# Substitutions in a minibinder against Kluyveromyces KLLA0A02431p

The target, KLLA0A02431p from Kluyveromyces: MDIDWESAHHELLQFLIHEVKEYLSFDPNSTFYALALDIEFDHLRVSIALNTIAKHERILKQYYLGDETNSEEKFDIKYNTGDWEDGIFANKFLVDSETFDNFTRVASDEQVESVNAKFRATAWSVLKKFVDTNEYESIPKVRPFVAFVIDHDEEVEDALRLAKEAGTSEL

The starting design, an 82-residue minibinder: MEELIEFLEEFFPPSKRRRIINRFRAGERIVEEAEREEGRLSEDEAVELLLDALSPYLERYLSEENAERVEELVRRYIRSER

Predicted structure:
């Protein structure tokens, strides 16, 4: 499987620009505390998610009462896209299903890890470019605002550390 | 309950295992509150409410086949509690 990562970067950046602009046109009254690129190696899926404090608080009240809601757990819940109420609003796959399925059928662990590493690096590179766009600036924000990339298997703490290093997190 | 929890834990890293268990317990509370207010729910209604509490984790982290298996286990659990 040969991916033109430069083309993938461009296409992914345009995807972000287009979908964020469109999403904000349908939701003019919300303010957000975080933007995530939720990534999954399976079919190289990239999802865009935004979350609001009000939605976060609803999730806490509905599902996370009691001792498990200490400050450390609340922080993890706050930035775990699996706990964002209807947070994902757009998806893009960088490869078609047949191409990806054929690759995984025959690929070595080394080849899989190489593609995954390039996929993750591309997602971060795109996010770093996106935060300099007018579309990013147009997001109504509660400060501090955080933009980050997170894999389904990744800990929130690690993803947010990377976002700080990338200059996309105000935390 | 034991079989369901063991199945769910098989597919989640440690940080998410506690999260999915907490969502399951919240789902139980939601079913209990609904039954207190409206009378006993049908099996389908109770299963739907419990699955709704788990749904973000089922939809994002499990294959369709495994999510269907979770629904089966949830239904079996609901039956055993009645």
């Amino acid at each position: 499987m040969d991916i033109d990562w430069e083309s993938a970067h461009h296409e992914l950046l345009q995807f972000l620009i287009h979908e964020v602009k469109e999403y904000l046109s349908f939701d003019p009254n919300s303010t957000f505390y975080a933007l995530a690129l939720d990534i999954e190696f399976d079919h190289l899926r990239v999802s865009i998610a935004l979350n609001t404090i009000a939605k976060h608080e609803r999730i806490l009240k509905q599902y996370y009462l009691g001792d498990e809601t200490n400050s450390e757990e609340k922080f993890d819940i706050k930035y775990n896209t699996g706990d964002w109420e209807d947070g994902i609003f757009a998806n893009k796959f960088l490869v078609d299903s047949e191409t990806f399925d054929n690759f995984t059928r025959v690929a070595s662990d080394e080849q899989v890890e190489s593609v995954n590493a390039k996929f993750r690096a591309t997602a971060w590179s795109v996010l770093k470019k996106f935060v300099d766009t007018n579309e990013y600036e147009s997001i109504p924000k509660v400060r501090p605002f955080v933009a980050f990339v997170i894999d389904h298997d990744e800990e929130v703490e690690d993803a947010l550390r990377l976002a700080k290093e990338a200059g996309t997190s105000e935390l | 309950m034991e079989e369901l929890i063991e199945f769910l834990e098989e597919f989640f890293p440690p940080s998410k295992r506690r999260r999915i268990i907490n969502r399951f317990r919240a789902g139980e509370r939601i079913v209990e509150e609904a039954e207190r207010e409206e009378g006993r729910l049908s099996e389908d209604e109770a299963v739907e409410l419990l699955l709704d509490a788990l749904s973000p984790y089922l939809e994002r982290y499990l294959s369709e086949e495994n999510a269907e298996r979770v629904e089966e286990l949830v239904r079996r659990y609901i039956r055993s509690e009645r």

All structures and binding effects described here are computed, and none has been measured.

The site combines an aromatic patch with many acidic side chains. Target helices supply Y63, Y64, E73, D76 and I77, while loops supply N80, G82, D83, I88, H152 and E155. The binder meets this surface with its arginine-rich helix 2 and with helix 3. Each round applies substitutions to the best design so far, called the reference.

## Round 1: Y57H

Binder Y57, in helix 3, hydrogen-bonds to target N80 and D83 and rests against G82 and D83. Histidine here is predicted to be very harmful, and the variant cannot be reliably placed on the target. The shorter ring probably cannot reach the partners of the tyrosine hydroxyl. Y57 stays.

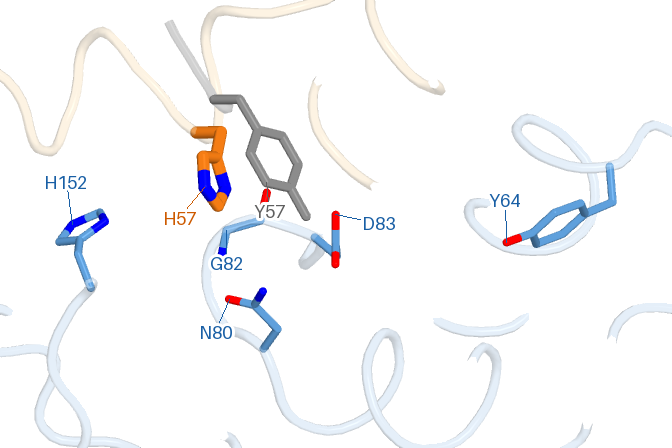
Y57H, with the old side chain in gray, the new one in orange, and target Y64, N80, G82, D83 and H152 in blue. Only one of the repeated predictions is pictured each time, with dashes for its possible hydrogen bonds; the text counts only contacts that most of the models share.

## Round 2: A53V and R60N

In helix 3, A53 touches target Y63, while R60 lies against target G82 and I88 and hydrogen-bonds through its backbone to H152. The modelled interface deteriorates sharply, leaving no dependable binding mode, and the pair is dropped. Branched valine may strain the helix, or asparagine may lack the necessary reach; the effects cannot be separated.

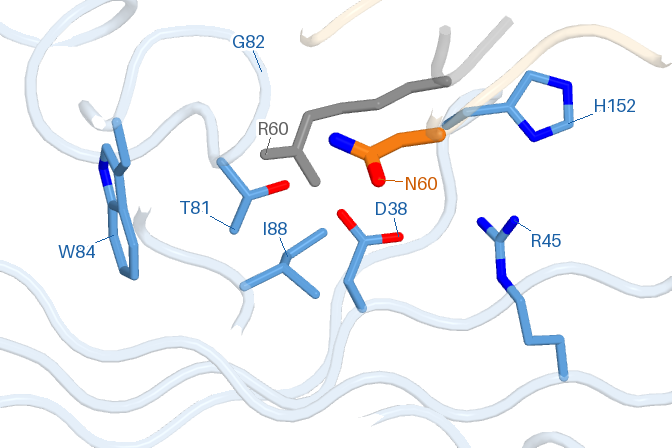
R60N among target residues including R45, G82, I88 and H152.

## Round 3: A26M

The methyl group of A26, in helix 2, sits against target Y63. The predicted effect of methionine is strongly negative, so the starting design remains the reference. There is no trustworthy arrangement to inspect, though this flexible, unbranched side chain may fit poorly in these surroundings.

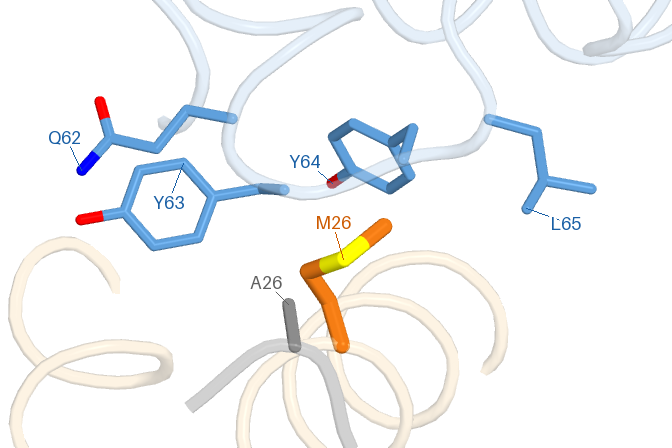
A26M beside target Q62, Y63, Y64 and L65.

## Round 4: R19N, N22L and R69K

In helix 2, R19 forms salt bridges with target E73 and D76 and lies along Y64 and I77, while binder N22 also touches Y64. R69, in helix 4, has no lasting target contact. Together the substitutions are predicted to be beneficial, and all three enter the reference.

N19 rests on target Y64 and hydrogen-bonds to it through its own backbone, with further hydrogen bonds to D83 and the D76 backbone. L22 lies against Y64, and K69 stays off the interface. Binder P13 gains contact with target D153 and E155, and binder S15 with D76. A compact amide among polar groups and a leucine beside an aromatic ring are both plausible gains, but neither is isolated here.

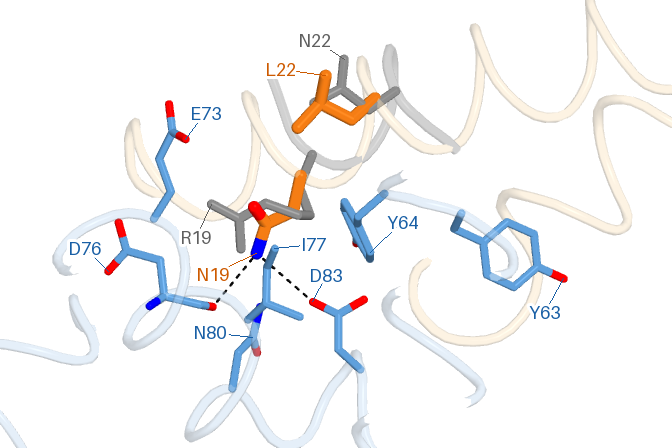
R19N and N22L near target Y63, Y64, E73, D76 and D83.

## Round 5: Y57R

Arginine replaces the binder tyrosine that covers target G82 and hydrogen-bonds to N80 and D83. Predicted affinity is much lower, and Y57 is retained.

R57 still lies against G82 and D83 and forms a salt bridge with D83, but the N80 hydrogen bond is gone. Binder N19 also loses its bond to D83, while binder S15 and K16 lose packing against target D76 and N80, respectively. Complementary charge apparently cannot replace the tyrosine's hydrogen-bond geometry.

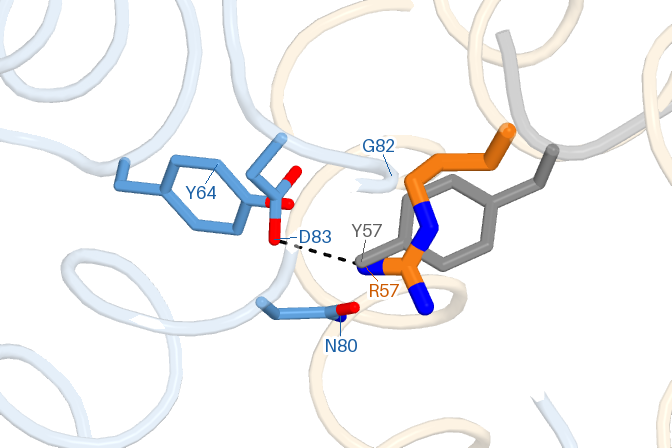
Y57R with target Y64, N80, G82 and D83.

## Round 6: R23S and R29F

R23, in helix 2, lies across target Y63 and Y64, hydrogen-bonds to Y64 and pairs with the charge of D83. Further along the helix, R29 only grazes target Y63 and L65. The combination is predicted to be highly deleterious and is discarded. No credible complex emerges. Serine's inability to span the tyrosines and D83 is a likely cause, though F29 may contribute.

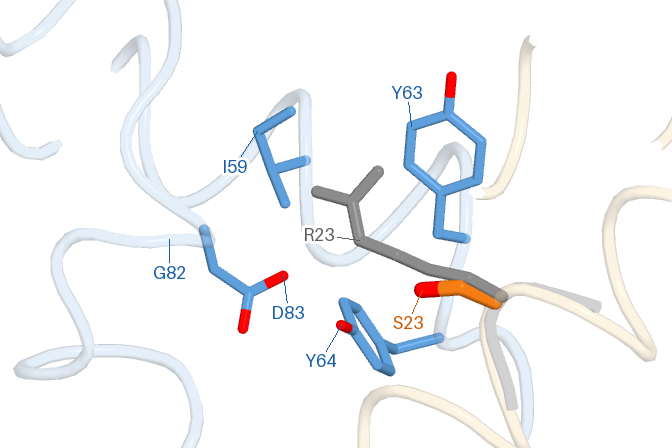
R23S overlaid on the reference pose, near target I59, Y63, Y64 and D83.

## Round 7: P13E and R18I

Binder loop residue P13 sits against target D153 and E155. In helix 2, R18 touches target E73 and forms a salt bridge with D76. With both replaced, the modelled interface deteriorates severely and the binder's placement becomes uncertain, so neither is kept. Adding a negative charge and removing a positive one could each be costly against this acidic surface.

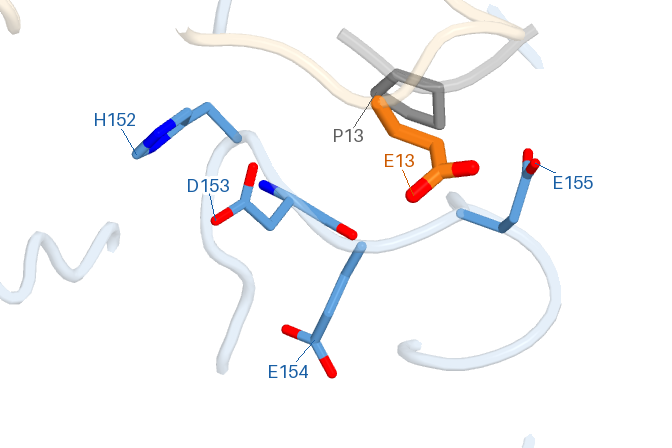
P13E alongside target H152, D153, E154 and E155.

## Round 8: D52Q

D52, in helix 3, makes only glancing contact with target Y63. Glutamine is predicted to be neutral and is not adopted. Q52 is equally peripheral, which may explain why removing the charge matters little.

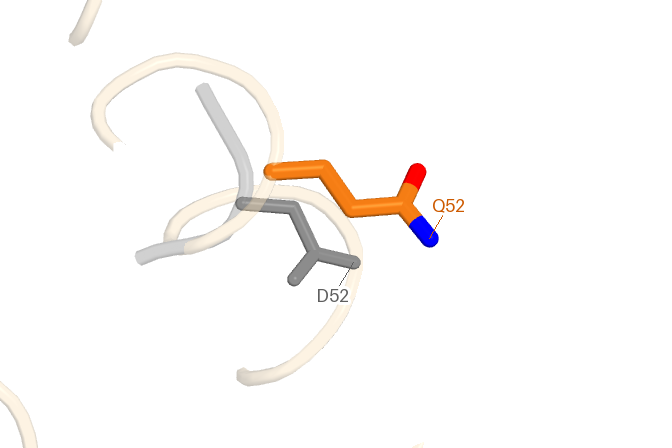
D52Q, with no target residue close enough to draw.

## Round 9: N19G

Binder N19 links target Y64, D83 and the D76 backbone through hydrogen bonds. Removing its side chain is predicted to be very harmful, and the reference stands.

G19 merely brushes target Y63 and D83, and binder K16 loses its bond to the target D151 backbone. New contacts from binder F12, R29 and P56 to target H152, L65 and G82, respectively, do not compensate. The missing amide probably matters, and glycine may also loosen helix 2.

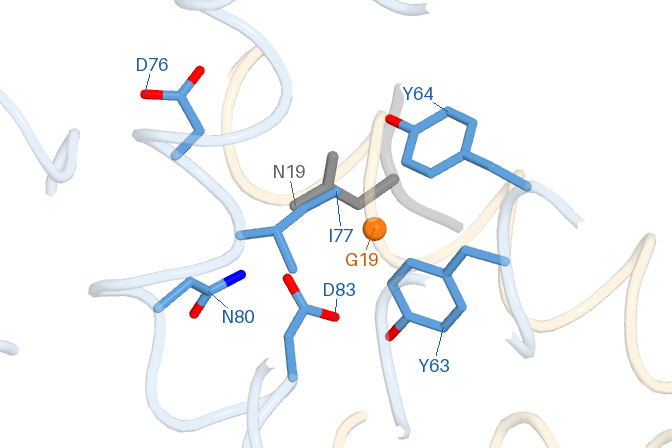
N19G amid target Y63, Y64, D76, N80 and D83.

## Round 10: N19Y, R29E and Y61F

Binder N19 bonds to target Y64, D76 and D83, and binder R29 skims Y63 and L65. Y61, in helix 3, hydrogen-bonds to target D38, T81 and the G82 backbone while resting against G82 and H152. The predicted effect is strongly negative, with no reliable docking geometry, and the set is rejected.

Tyrosine may crowd position 19, glutamate adds charge of the same sign as the site, and phenylalanine lacks the hydrogen-bonding hydroxyl. Any of these could be responsible.

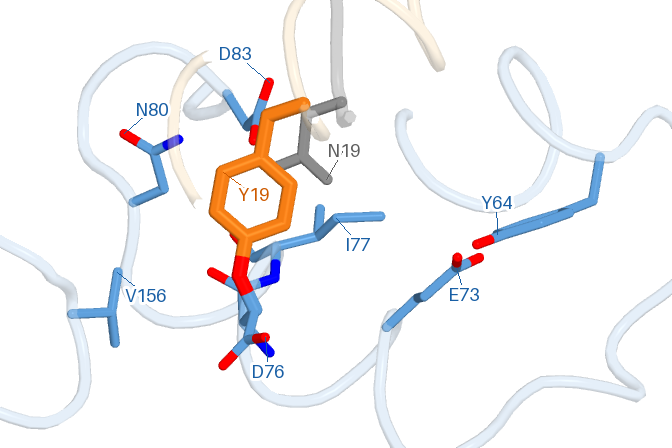
N19Y near target Y64, E73, D76, I77 and D83.

## Round 11: R23Y

This substitution changes only R23, the binder's link between target Y63, Y64 and D83. Predicted affinity is far lower, and no well-defined complex results. Tyrosine could in principle pack with the target's rings but cannot form the salt bridge, suggesting that arginine's charge or flexible reach matters. R23 stays.

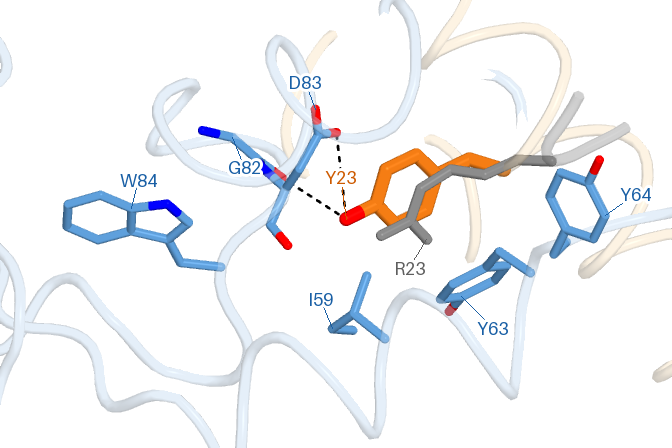
R23Y with target I59, Y63, Y64, D83 and W84.

## Round 12: E38R and L50I

Neither E38 in helix 2 nor L50 in helix 3 touches the target consistently. The pair is predicted to be helpful and joins the reference.

R38 and I50 also stay off the interface. Binder R60 loses a backbone hydrogen bond to target R45, and binder Y61 loses its bond to the G82 backbone, so the contacts do not explain the gain. A more positive net charge or altered internal packing might.

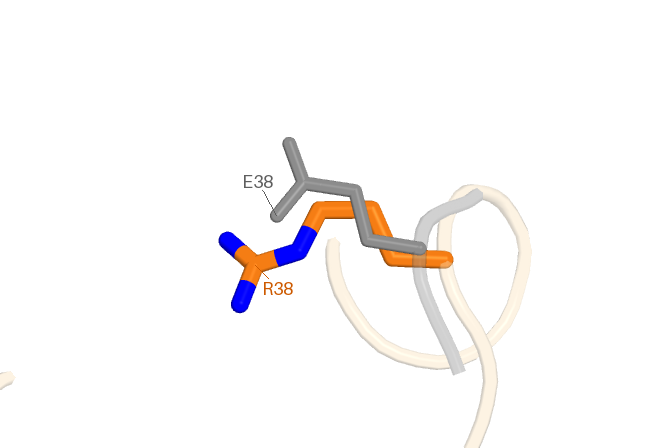
E38R, with no target residue within drawing distance.

## Round 13: R23N and Y57M

Binder R23 and Y57 converge on target D83, with R23 also engaging Y63 and Y64, and Y57 engaging N80 and G82. Replacing both is predicted to be severely deleterious. The variant has no convincing placement and is set aside. Asparagine is short and uncharged and methionine has no hydroxyl, so the network around D83 is probably disrupted from both sides.

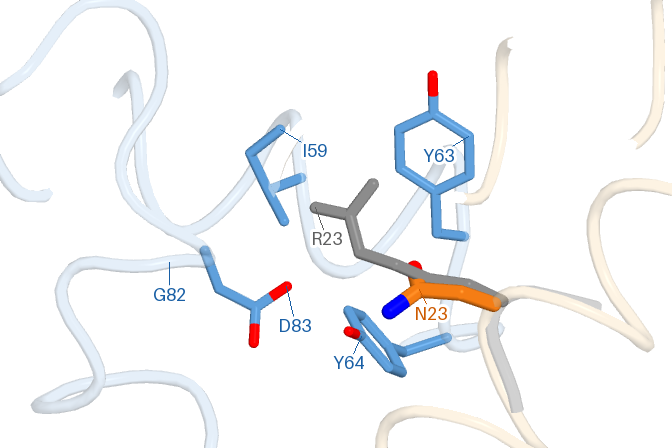
R23N superimposed on the reference pose, with target Y63, Y64, G82 and D83.

## Round 14: E10R

E10, in helix 1, has no persistent partner on the target. Reversing its charge is predicted to be harmless but offers no clear gain, so E10 remains. R10 finds no partner either, although binder Y61 regains its bond to the target G82 backbone. Extra positive charge alone seems insufficient.

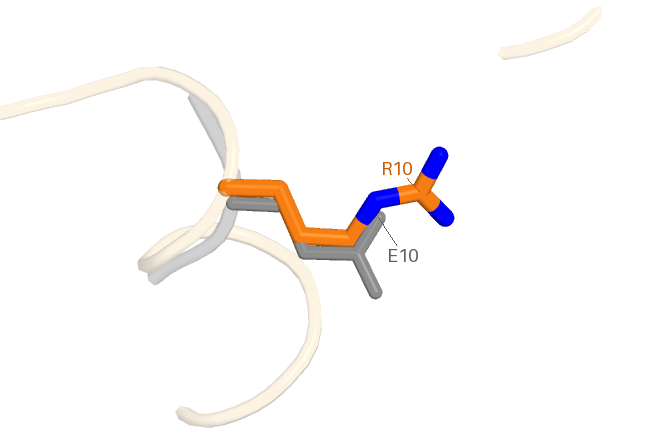
E10R, with no target residue near enough to show.

## Round 15: F12W

F12, in the loop before helix 2, rests against target H152. With tryptophan the modelled interface deteriorates, and the reference is unchanged.

W12 hardly reaches H152, and binder S15 loses its backbone bond to target E155. Binder N19 shifts its packing from target Y64 to D83, while binder L22 gains contact with Y63 and binder R23 moves its hydrogen bond from Y64 to Y63. The larger ring may not seat as phenylalanine does.

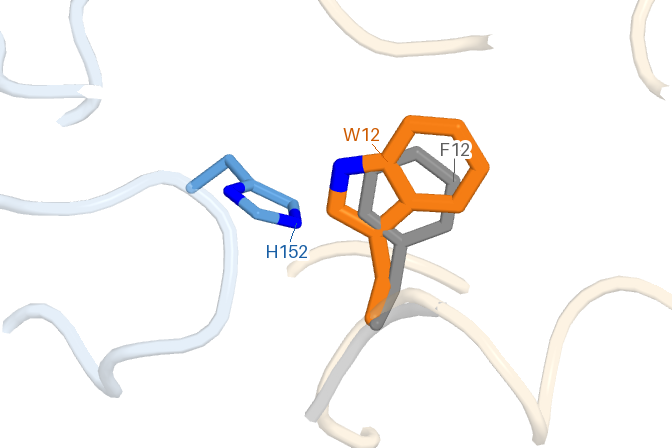
F12W beside target H152.

## Round 16: F12H

Histidine now replaces the same binder phenyl ring next to target H152. The predicted effect is negative, and F12 is kept.

H12 holds no stable target contact, and binder K16 loses its packing against target N80 and H152 and its bond to the D151 backbone. Binder P56 gains contact with target G82, and binder R60 a salt bridge with D38, without making up the difference. Taken with round 15, this suggests a preference for a nonpolar ring of moderate size.

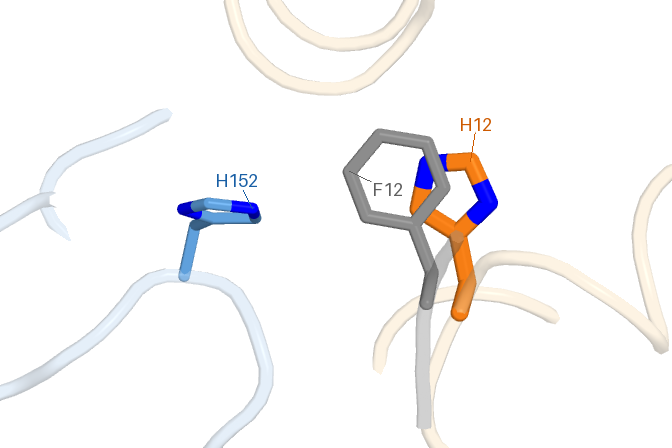
F12H next to target H152.

## Round 17: A26L

Leucine replaces the helix 2 alanine that touches target Y63. The modelled interface improves, and L26 is carried forward.

L26 lies against target Q62. Binder L22 gains contact with Y63, binder R23 leaves Y64 and hydrogen-bonds to Y63, and binder N19 shifts its packing from Y64 to D83. Similar shifts accompany F12W, so the Q62 contact is the likelier source of the gain. The contrast with methionine may reflect leucine's branched shape or the substitutions adopted since round 3.

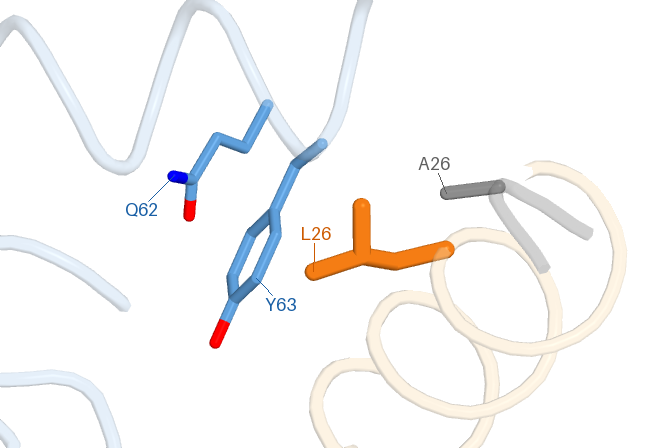
A26L with target Q62 and Y63.

## The final design

The best design comes from round 17 and carries R19N, N22L, A26L, E38R, L50I and R69K. Its predicted affinity is much higher than that of the starting design, and its interface is modelled with confidence.

Final sequence: MEELIEFLEEFFPPSKRRNIILRFRLGERIVEEAERERGRLSEDEAVELILDALSPYLERYLSEENAEKVEELVRRYIRSER

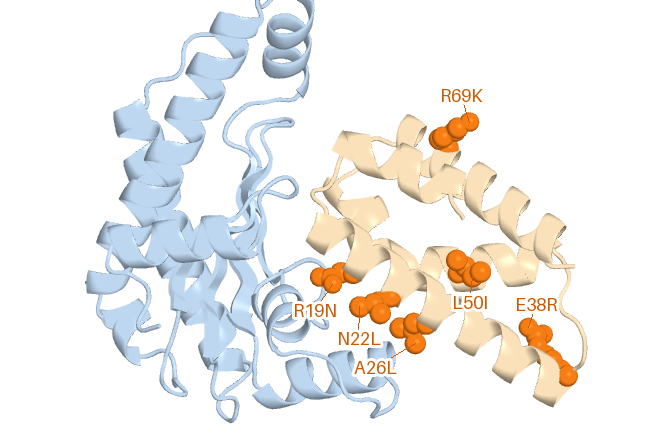
The whole final complex, with the target in pale blue, the binder in pale orange, and side chains that differ from the start as orange spheres.

## What this target wants from a binder

Along binder helix 2, the predictions favor polar and basic residues facing the target's acids, followed by leucines at its aromatic patch. S15 bonds to target E155, K16 to the backbone around H152, R18 to D76, and the compact amide of N19 to D83 and the D76 backbone. Binder L22 and L26 cover target Y63, Y64 and Q62, and arginine is preferred at position 23, beside Y63.

On helix 3, the models favor tyrosine at position 57, combining ring packing with hydrogen bonds to target N80 and D83. Binder R60 reaches target T81 and I88, and binder Y61 bonds to D38 and T81, though neither is tested alone. In the binder loop, phenylalanine at position 12 suits target H152, while P13 rests against D153 and E155.

The predictions argue against replacing R23 or Y57, stripping the side chain from N19, or using tryptophan or histidine at position 12. Methionine at position 26 is disfavored, at least in the starting design. New acidic residues facing the site are also suspect, although that evidence comes only from combined substitutions.